# An antibody against a DUF2442 protein, mutation by mutation

A tryptophan in a surface loop was the landmark of this site on the DUF2442 domain-containing protein from Chloroflexota. Nearby lay strands rich in acidic residues and a helix bearing a histidine. All structures and binding effects described here were predicted by computation, not measured at the bench.

Target sequence: MSTSSDNGQVTPQATGVRIAGNLLRIGLNDGRELKVWIDQAPWLKWLSGATPDQQERWSIEPQGFAVYWEDLDDGVEISHLLEMASANNATIELSLPPPGGGAEYERHVSS

Starting antibody Fv: VH: QVQLVQSGAEVRKPGASVKVSCKASGDFYSNTPISWVRQAPGQGLEWMGGIKLVYGKANYAQAFQGRVTITANESTSTAYMELSSLRSEDTAIYYCARKGGKKSGFGYWGAGTLVTVSS VL: DIQMTQSPSTLSASIGDRVTITCRASEGVSNLLAWYQQKPGKAPKLLIYKASTLQSGAPSRFSGSGSGTDFTLTISSLQPDDFATYYCQQYNSLPWTFGGGTKLEIK

Backbone model:
Amino acid sequence: MSTSSDNGQVTPQATGVRIAGNLLRIGLNDGRELKVWIDQAPWLKWLSGATPDQQERWSIEPQGFAVYWEDLDDGVEISHLLEMASANNATIELSLPPPGGGAEYERHVSS
Amino acid sequence: QVQLVQSGAEVRKPGASVKVSCKASGDFYSNTPISWVRQAPGQGLEWMGGIKLVYGKANYAQAFQGRVTITANESTSTAYMELSSLRSEDTAIYYCARKGGKKSGFGYWGAGTLVTVSS
Amino acid sequence: DIQMTQSPSTLSASIGDRVTITCRASEGVSNLLAWYQQKPGKAPKLLIYKASTLQSGAPSRFSGSGSGTDFTLTISSLQPDDFATYYCQQYNSLPWTFGGGTKLEIK
């Protein structure tokens, strides 16, 4: 019921995050997935150079427009990632995940 | 360590334009934007707008919309602020500043660029 | 635009005094409030962010408090190096806005 409340414009919002090794995966509310190879993107050196514990302390900002790392005080914006993927940036892939991909994510919402 | 290096002082006549640069250097990049903040003599601080170096879309304070253009060159890590139709009240020090993090304040500042507008 | 009202505009105090500067936002800004120190001829220096978090390298005699609309910067024991102008700044809503400043004079 609530998943059918589409207003004719779908604003992609983060619904889940997983980071493992050098791959950041972000699930979107439209069913797509962003994959970001954080070791291949110089502008993400603040994240790829962080400790595993620091990398795991993420949260999804209200409305799902960004993912924030509290220990690093930095983050990524979904609209920015989507624009980079549209420009064929090799460090960012936008795709449909395999069946069940969204179930692997953790959900943290910043308060 | 992050440093912000600004271009030198400028003198202009009313009606002209001025373009100020801000080069970011350091050991790493960030998603936080570079902002422009001005300070007229004896006055407080005023945020003008900002731009992400990696993603070159600018945001502007409404008071400056239409007169200020903020751009970036990612390959040189440089942001630019151009102010047009200069008036004497635009005489100010123009700072570039970057937040220390997304939920932080401006932790990094350039030394400032004095722009003098006089007939 | 969110207006930031600082008080007082000028404050005179003696070395060793406890000093309090206040900042009021016209709308709620959560805890996204910073404090800066500026000395003549120099760029502002960040002291406090998130209303109460001390910036790395700032002296521990500085502290911040408040949330929503009412915020306070406190210097627990005034030192000669603290002679400066102090600004608050909200970064909750664009455009980001600064308070009018408080000039702290030592005497």

Binder residues are marked HC (heavy chain) or LC (light chain), and unmarked residues belong to the target. Numbering is sequential along each chain. Each round began from the best design so far, called the parent.

## The acidic strands and the target's N-terminus

In round 1, the HC V54Y and HC K102F variant, modeled in complex with the target, was seemingly a stronger binder. HC Lys102, in CDR-H3, had rested against Tyr68. HC Phe102 also covered Met1, Ala66, Asp74, Gly75 and Glu77, keeping a backbone-to-backbone hydrogen bond with Asp73. In CDR-H2, HC Tyr54 stayed on Trp43 and exchanged His80 for Pro42. Broad rings plausibly suited both surfaces, and the pair became the parent.

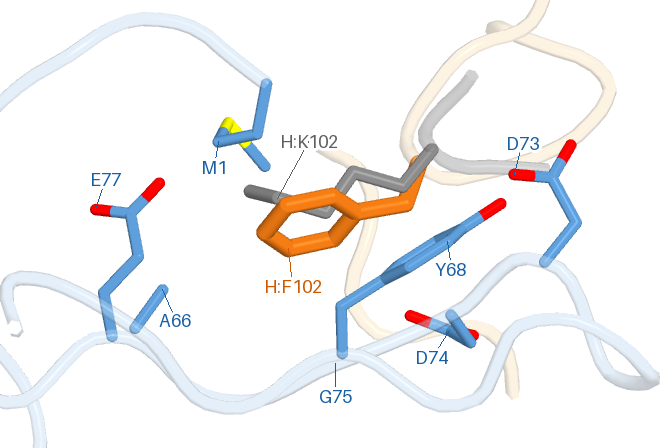
HC K102F among Tyr68, Asp73, Asp74 and Gly75, with the old side chain gray, the new one orange and target residues blue. These views use one predicted model apiece and draw its polar contacts as dashes; only those that persist from model to model count as bonds in the text.

Round 2's HC S30H, HC G101R and HC S104R basically pushed predicted binding downward. The arginines formed salt bridges with Asp74 and Asp73, but HC Ser30's hydrogen bond to Asp74 vanished and the antibody shifted. Matching charges apparently could not repay the disturbed fit.

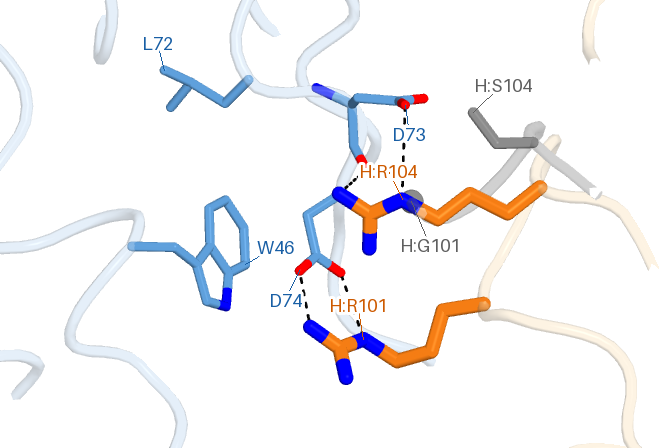
HC S104R and HC G101R beside Asp73 and Asp74.

In round 3, modeling suggested that, upon LC L32I and LC Y91L, the binder lost affinity. Neither position held a stable target contact before or after. HC Asn31 lost its hydrogen bond to the Gly75 backbone, so the effect was probably indirect.

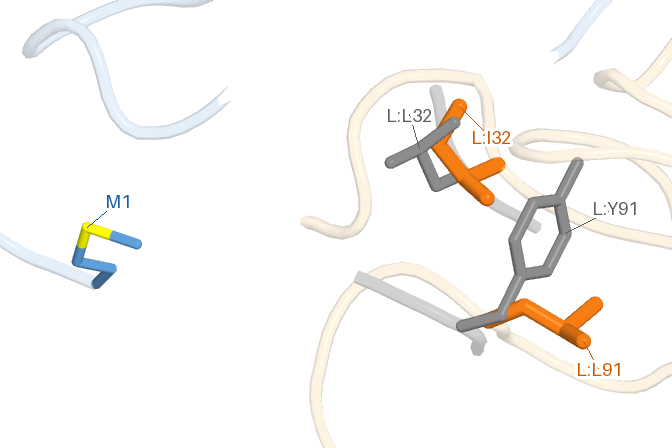
LC Y91L and LC L32I, shown with Met1.

Round 4's variant, HC N59A with LC Y91I, seemed no different as a binder when modeled. HC 59 remained out of contact, while LC Ile91 gained a backbone hydrogen bond to Ser2. Lost heavy-chain contacts with Pro42, Gly75 and His80 may have offset this. The parent stayed.

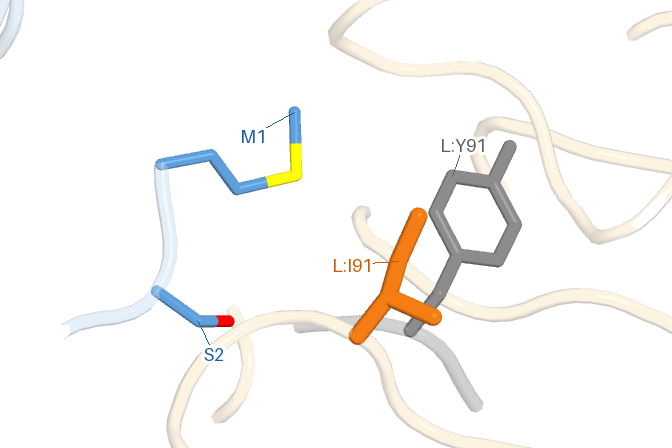
LC Y91I near Met1 and Ser2.

## From the Trp43 loop to the His80 helix

In round 5, HC Y54V and HC Y55I pushed computed binding downward. HC Ile55 touched His80 as the tyrosine had, whereas HC Val54 kept Trp43 but no longer reached Pro42. Losing the ring at HC 54 was a plausible cause.

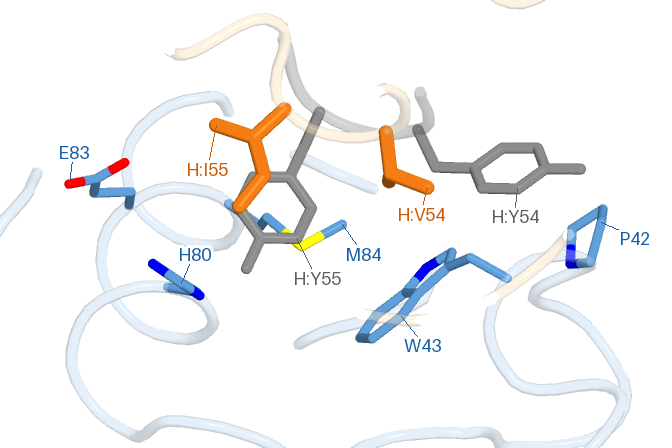
HC Y55I and HC Y54V with Pro42, Trp43 and His80.

Modeling of round 6 suggested that, upon HC Y29F, HC F102I and HC K103Y, affinity fell. HC Phe29 left Pro42 and Lys45, HC Ile102 covered less of the strands than phenylalanine had, and HC Tyr103 gave up the lysine's salt bridge to Glu61. The pose also moved, and any of these changes could have mattered.

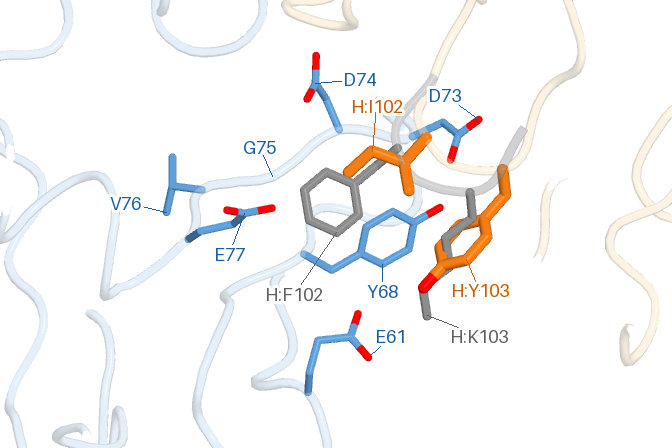
HC F102I and HC K103Y with Glu61, Tyr68 and Asp74.

The HC Y54R and HC S104G variant of round 7, modeled with the target, was seemingly a far weaker binder. HC 104 only grazed Asp73 either way, but HC Arg54 abandoned Pro42 and Trp43, and contacts with Asp74, Gly75 and His80 lapsed elsewhere. A flexible cation probably matched that nonpolar patch poorly.

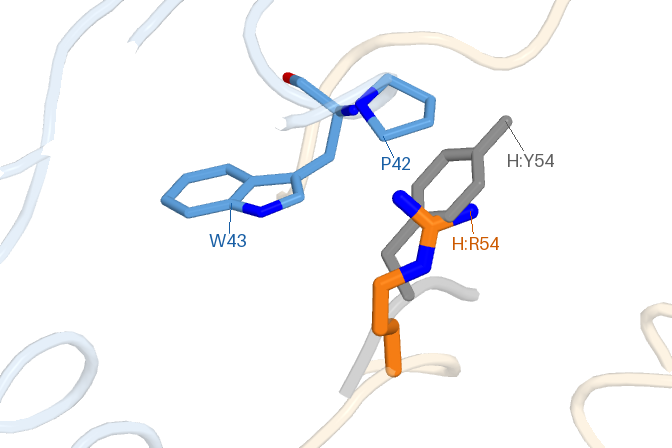
HC Y54R, shown with Pro42 and Trp43.

In round 8, HC K52Y and HC Y55I pushed predicted binding upward. HC Lys52 had only brushed Glu77 and His80, whereas the tyrosine hydrogen-bonded to the first and lay against the second. HC Ile55 extended along the helix from His80 to Glu83 and Met84, and HC Asn31 picked up Trp46. Since HC Y55I had also appeared in round 5, its value may have depended on its neighbors. Both mutations were carried forward.

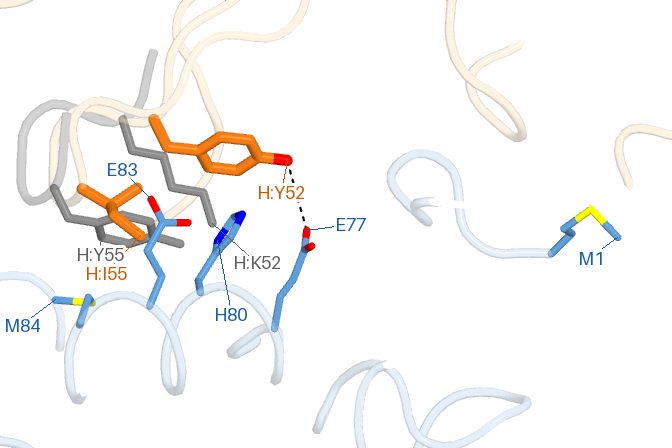
HC Y55I and HC K52Y with Glu77, His80, Glu83 and Met84.

## Asp74 and the surfaces flanking it

For round 9, modeling suggested that, upon HC F28L, HC T32Q and LC V29I, the binder gained affinity. In CDR-H1, the longer HC Gln32 hydrogen-bonded to Asp74, which threonine had not reached. The other two positions made no lasting target contact, though they could have helped shape their loops. All three joined the parent.

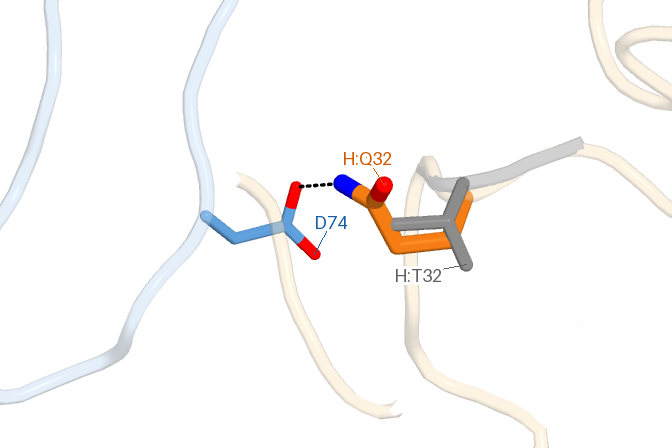
HC T32Q beside Asp74.

Round 10's variant, with HC Y29H, HC I55R and LC L32E, appeared a much weaker binder in the model. HC His29 preserved the contacts with Lys45 and Trp46, but HC Arg55 merely skimmed the helix where isoleucine had nestled, and LC Glu32 lost Met1. Putting charges in place of nonpolar packing was the likely cost.

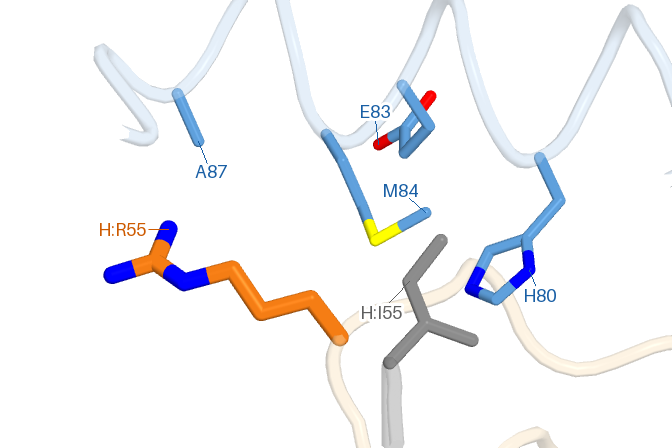
HC I55R with His80, Glu83, Met84 and Ala87.

Basically, HC N31T and HC F102W in round 11 moved predicted binding nowhere. HC Thr31 lacked the asparagine's hydrogen bond to Trp46 but still touched both tryptophans and bonded to Asp74 and Gly75. HC Trp102 remained over the strands, trading Glu61 and Phe65 for Val76 and Glu77. Similar chemistry seemed to do similar work, and the parent was retained.

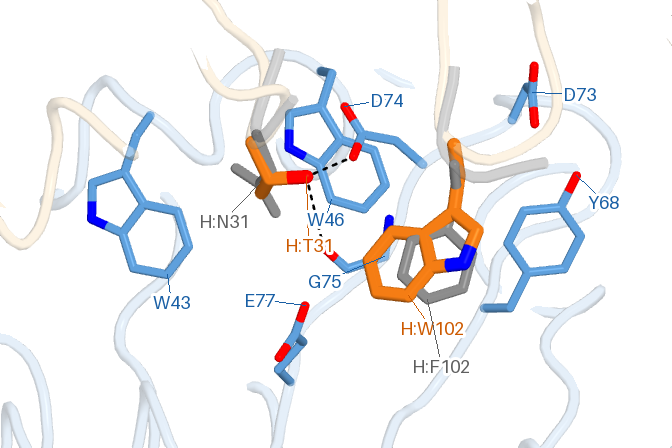
HC F102W and HC N31T with Trp43, Trp46, Tyr68 and Asp74.

In round 12, modeling suggested that, upon HC Y29F and HC Q32R, the binder lost affinity. HC Arg32 replaced a hydrogen bond to Asp74 with a salt bridge, while HC Ser30 lost its own bond there. HC Phe29 slid from Lys45 and Trp46 to Pro42. As in round 2, added charge apparently failed to offset the disruption.

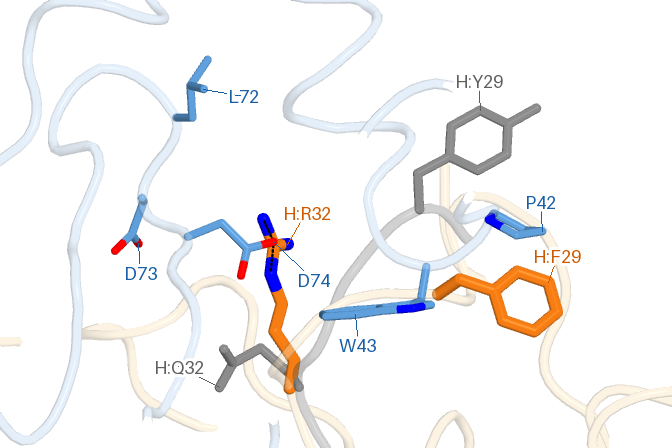
HC Y29F and HC Q32R with Pro42 and Asp74, the parent overlaid on the new pose.

The round 13 variant, HC N31V, HC Y54D and LC S30W, was seemingly far weaker in the modeled complex. HC Val31 lost the asparagine's hydrogen bonds to Trp46, Asp74 and Gly75. HC Asp54 still bonded to His80 but no longer covered Trp43 and Met84, and LC Trp30 found no stable partner. The antibody shifted, perhaps because both heavy-chain positions now had mismatched polarity.

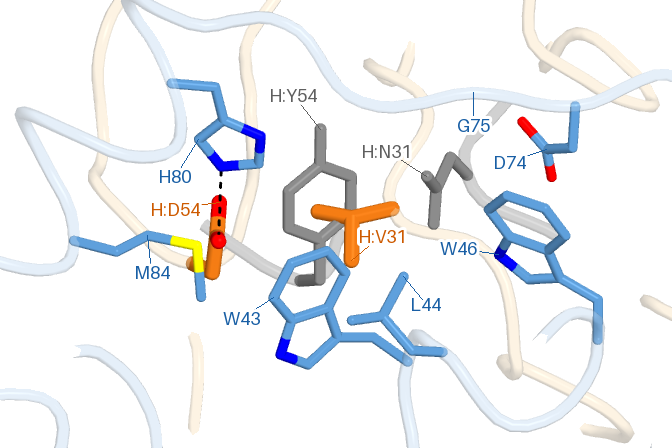
HC N31V and HC Y54D with Trp43, Trp46, Asp74 and His80.

## The helices bearing His80 and Trp46

In round 14, HC Y52G and HC S104N pushed expected binding downward. Without a side chain, HC Gly52 lost Glu77 and His80, while HC Asn104 did not reproduce the serine's hydrogen bond to Asp73. Either loss could have contributed.

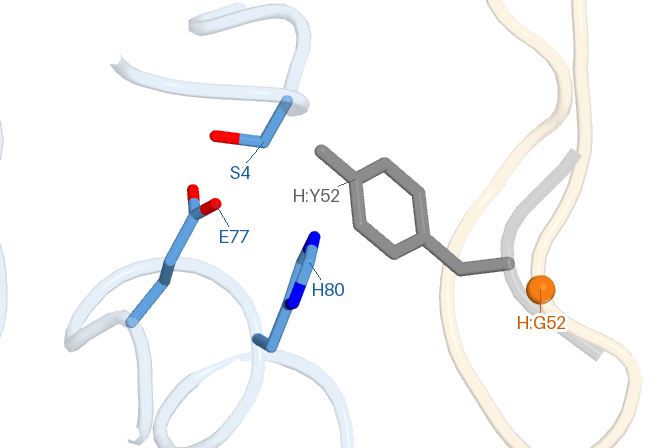
HC Y52G with Ser4, Glu77 and His80.

Modeling of round 15 suggested that, upon HC Y52L and HC Y54I, affinity dropped sharply. The aliphatic replacements preserved packing against His80, Trp43 and Met84, but the tyrosines' hydrogen bonds to Glu77 and His80 disappeared, and HC Asn31 let go of Trp46. Nonpolar contact alone seemed insufficient here.

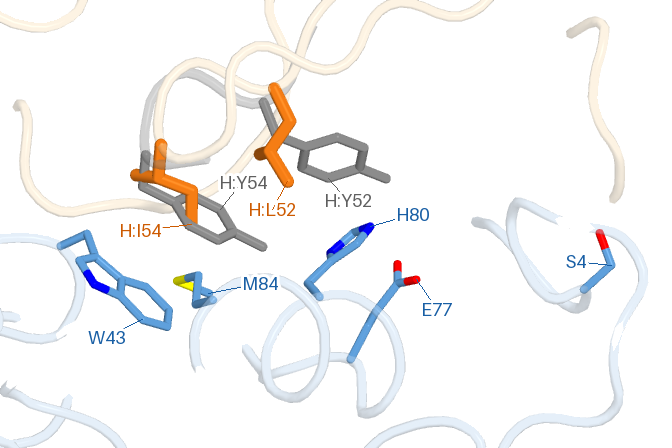
HC Y54I and HC Y52L with Trp43, Glu77, His80 and Met84.

Round 16's HC Y54V and LC N92K variant was, as modeled, seemingly a weaker binder. HC Val54 kept Trp43 and Met84 but lost the hydrogen bond to His80, and LC Lys92 had only a glancing touch on Met1, where asparagine had packed. Contacts with Trp46 slipped again, suggesting effects beyond the mutated positions.

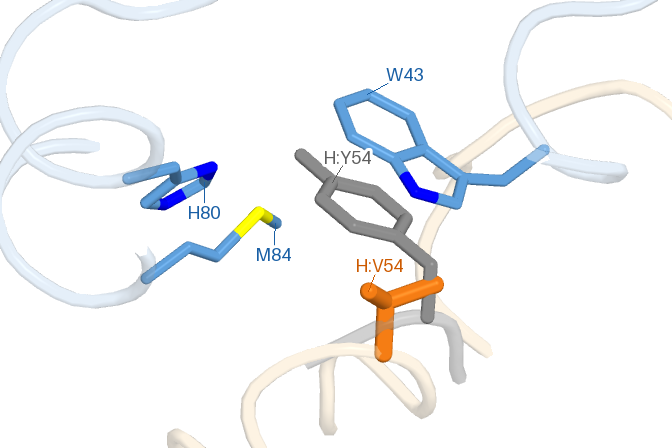
HC Y54V with Trp43, His80 and Met84.

In round 17, HC Y29F and HC K99L pushed predicted binding steeply downward. HC Phe29 kept Lys45 but exchanged Trp46 for Pro42, the pose moved, and HC Asn31 lost hydrogen bonds to Trp46 and Asp74. HC 99 had no stable target contact in either form, so any role it played, perhaps supporting CDR-H3, remained uncertain.

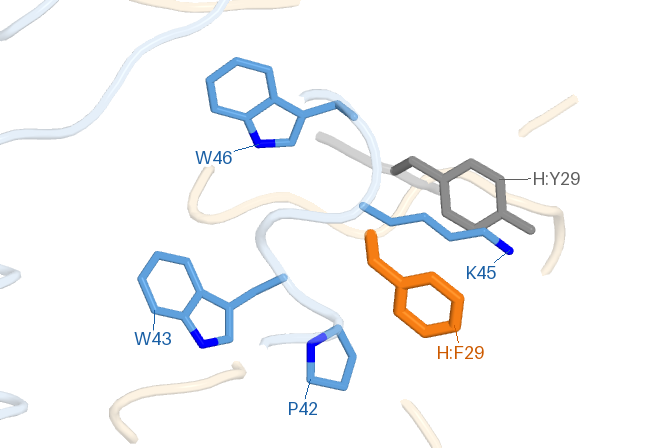
HC Y29F with Pro42, Trp43, Lys45 and Trp46.

## The whole interface

The round 9 design was the best overall, with a confidently modeled interface and far better predicted binding than the start. It carried HC F28L, HC T32Q, HC K52Y, HC V54Y, HC Y55I, HC K102F and LC V29I.

Final sequence: VH: QVQLVQSGAEVRKPGASVKVSCKASGDLYSNQPISWVRQAPGQGLEWMGGIYLYIGKANYAQAFQGRVTITANESTSTAYMELSSLRSEDTAIYYCARKGGFKSGFGYWGAGTLVTVSS VL: DIQMTQSPSTLSASIGDRVTITCRASEGISNLLAWYQQKPGKAPKLLIYKASTLQSGAPSRFSGSGSGTDFTLTISSLQPDDFATYYCQQYNSLPWTFGGGTKLEIK

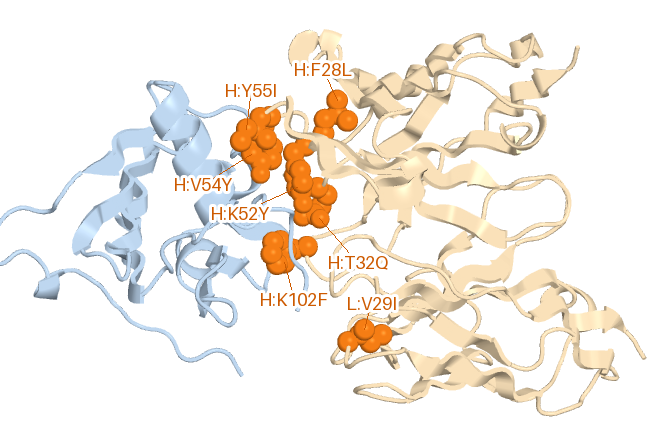
The final complex, with the target pale blue, the binder pale orange and side chains changed from the start as orange spheres.

The heavy chain carried the interface, while the light chain touched only the target's N-terminus. Because mutations always came in groups, preferences at single positions remained inferences.

Over the strands, the predictions favored an aromatic ring at HC 102, with HC Lys103 paired to Glu61 and HC Ser104 to Asp73. Around Asp74, they favored neutral hydrogen-bonding residues: HC Ser30, HC Gln32, and asparagine or threonine at HC 31. Toward the helices, they favored tyrosines that could both pack and hydrogen-bond at HC 52 and HC 54, nonpolar HC Ile55, and HC Tyr29 against Lys45 and Trp46. They disfavored adding arginines opposite the aspartates, placing charges at HC 54 or HC 55, and trading the aromatic rings at HC 52, HC 54 or HC 102 for smaller side chains.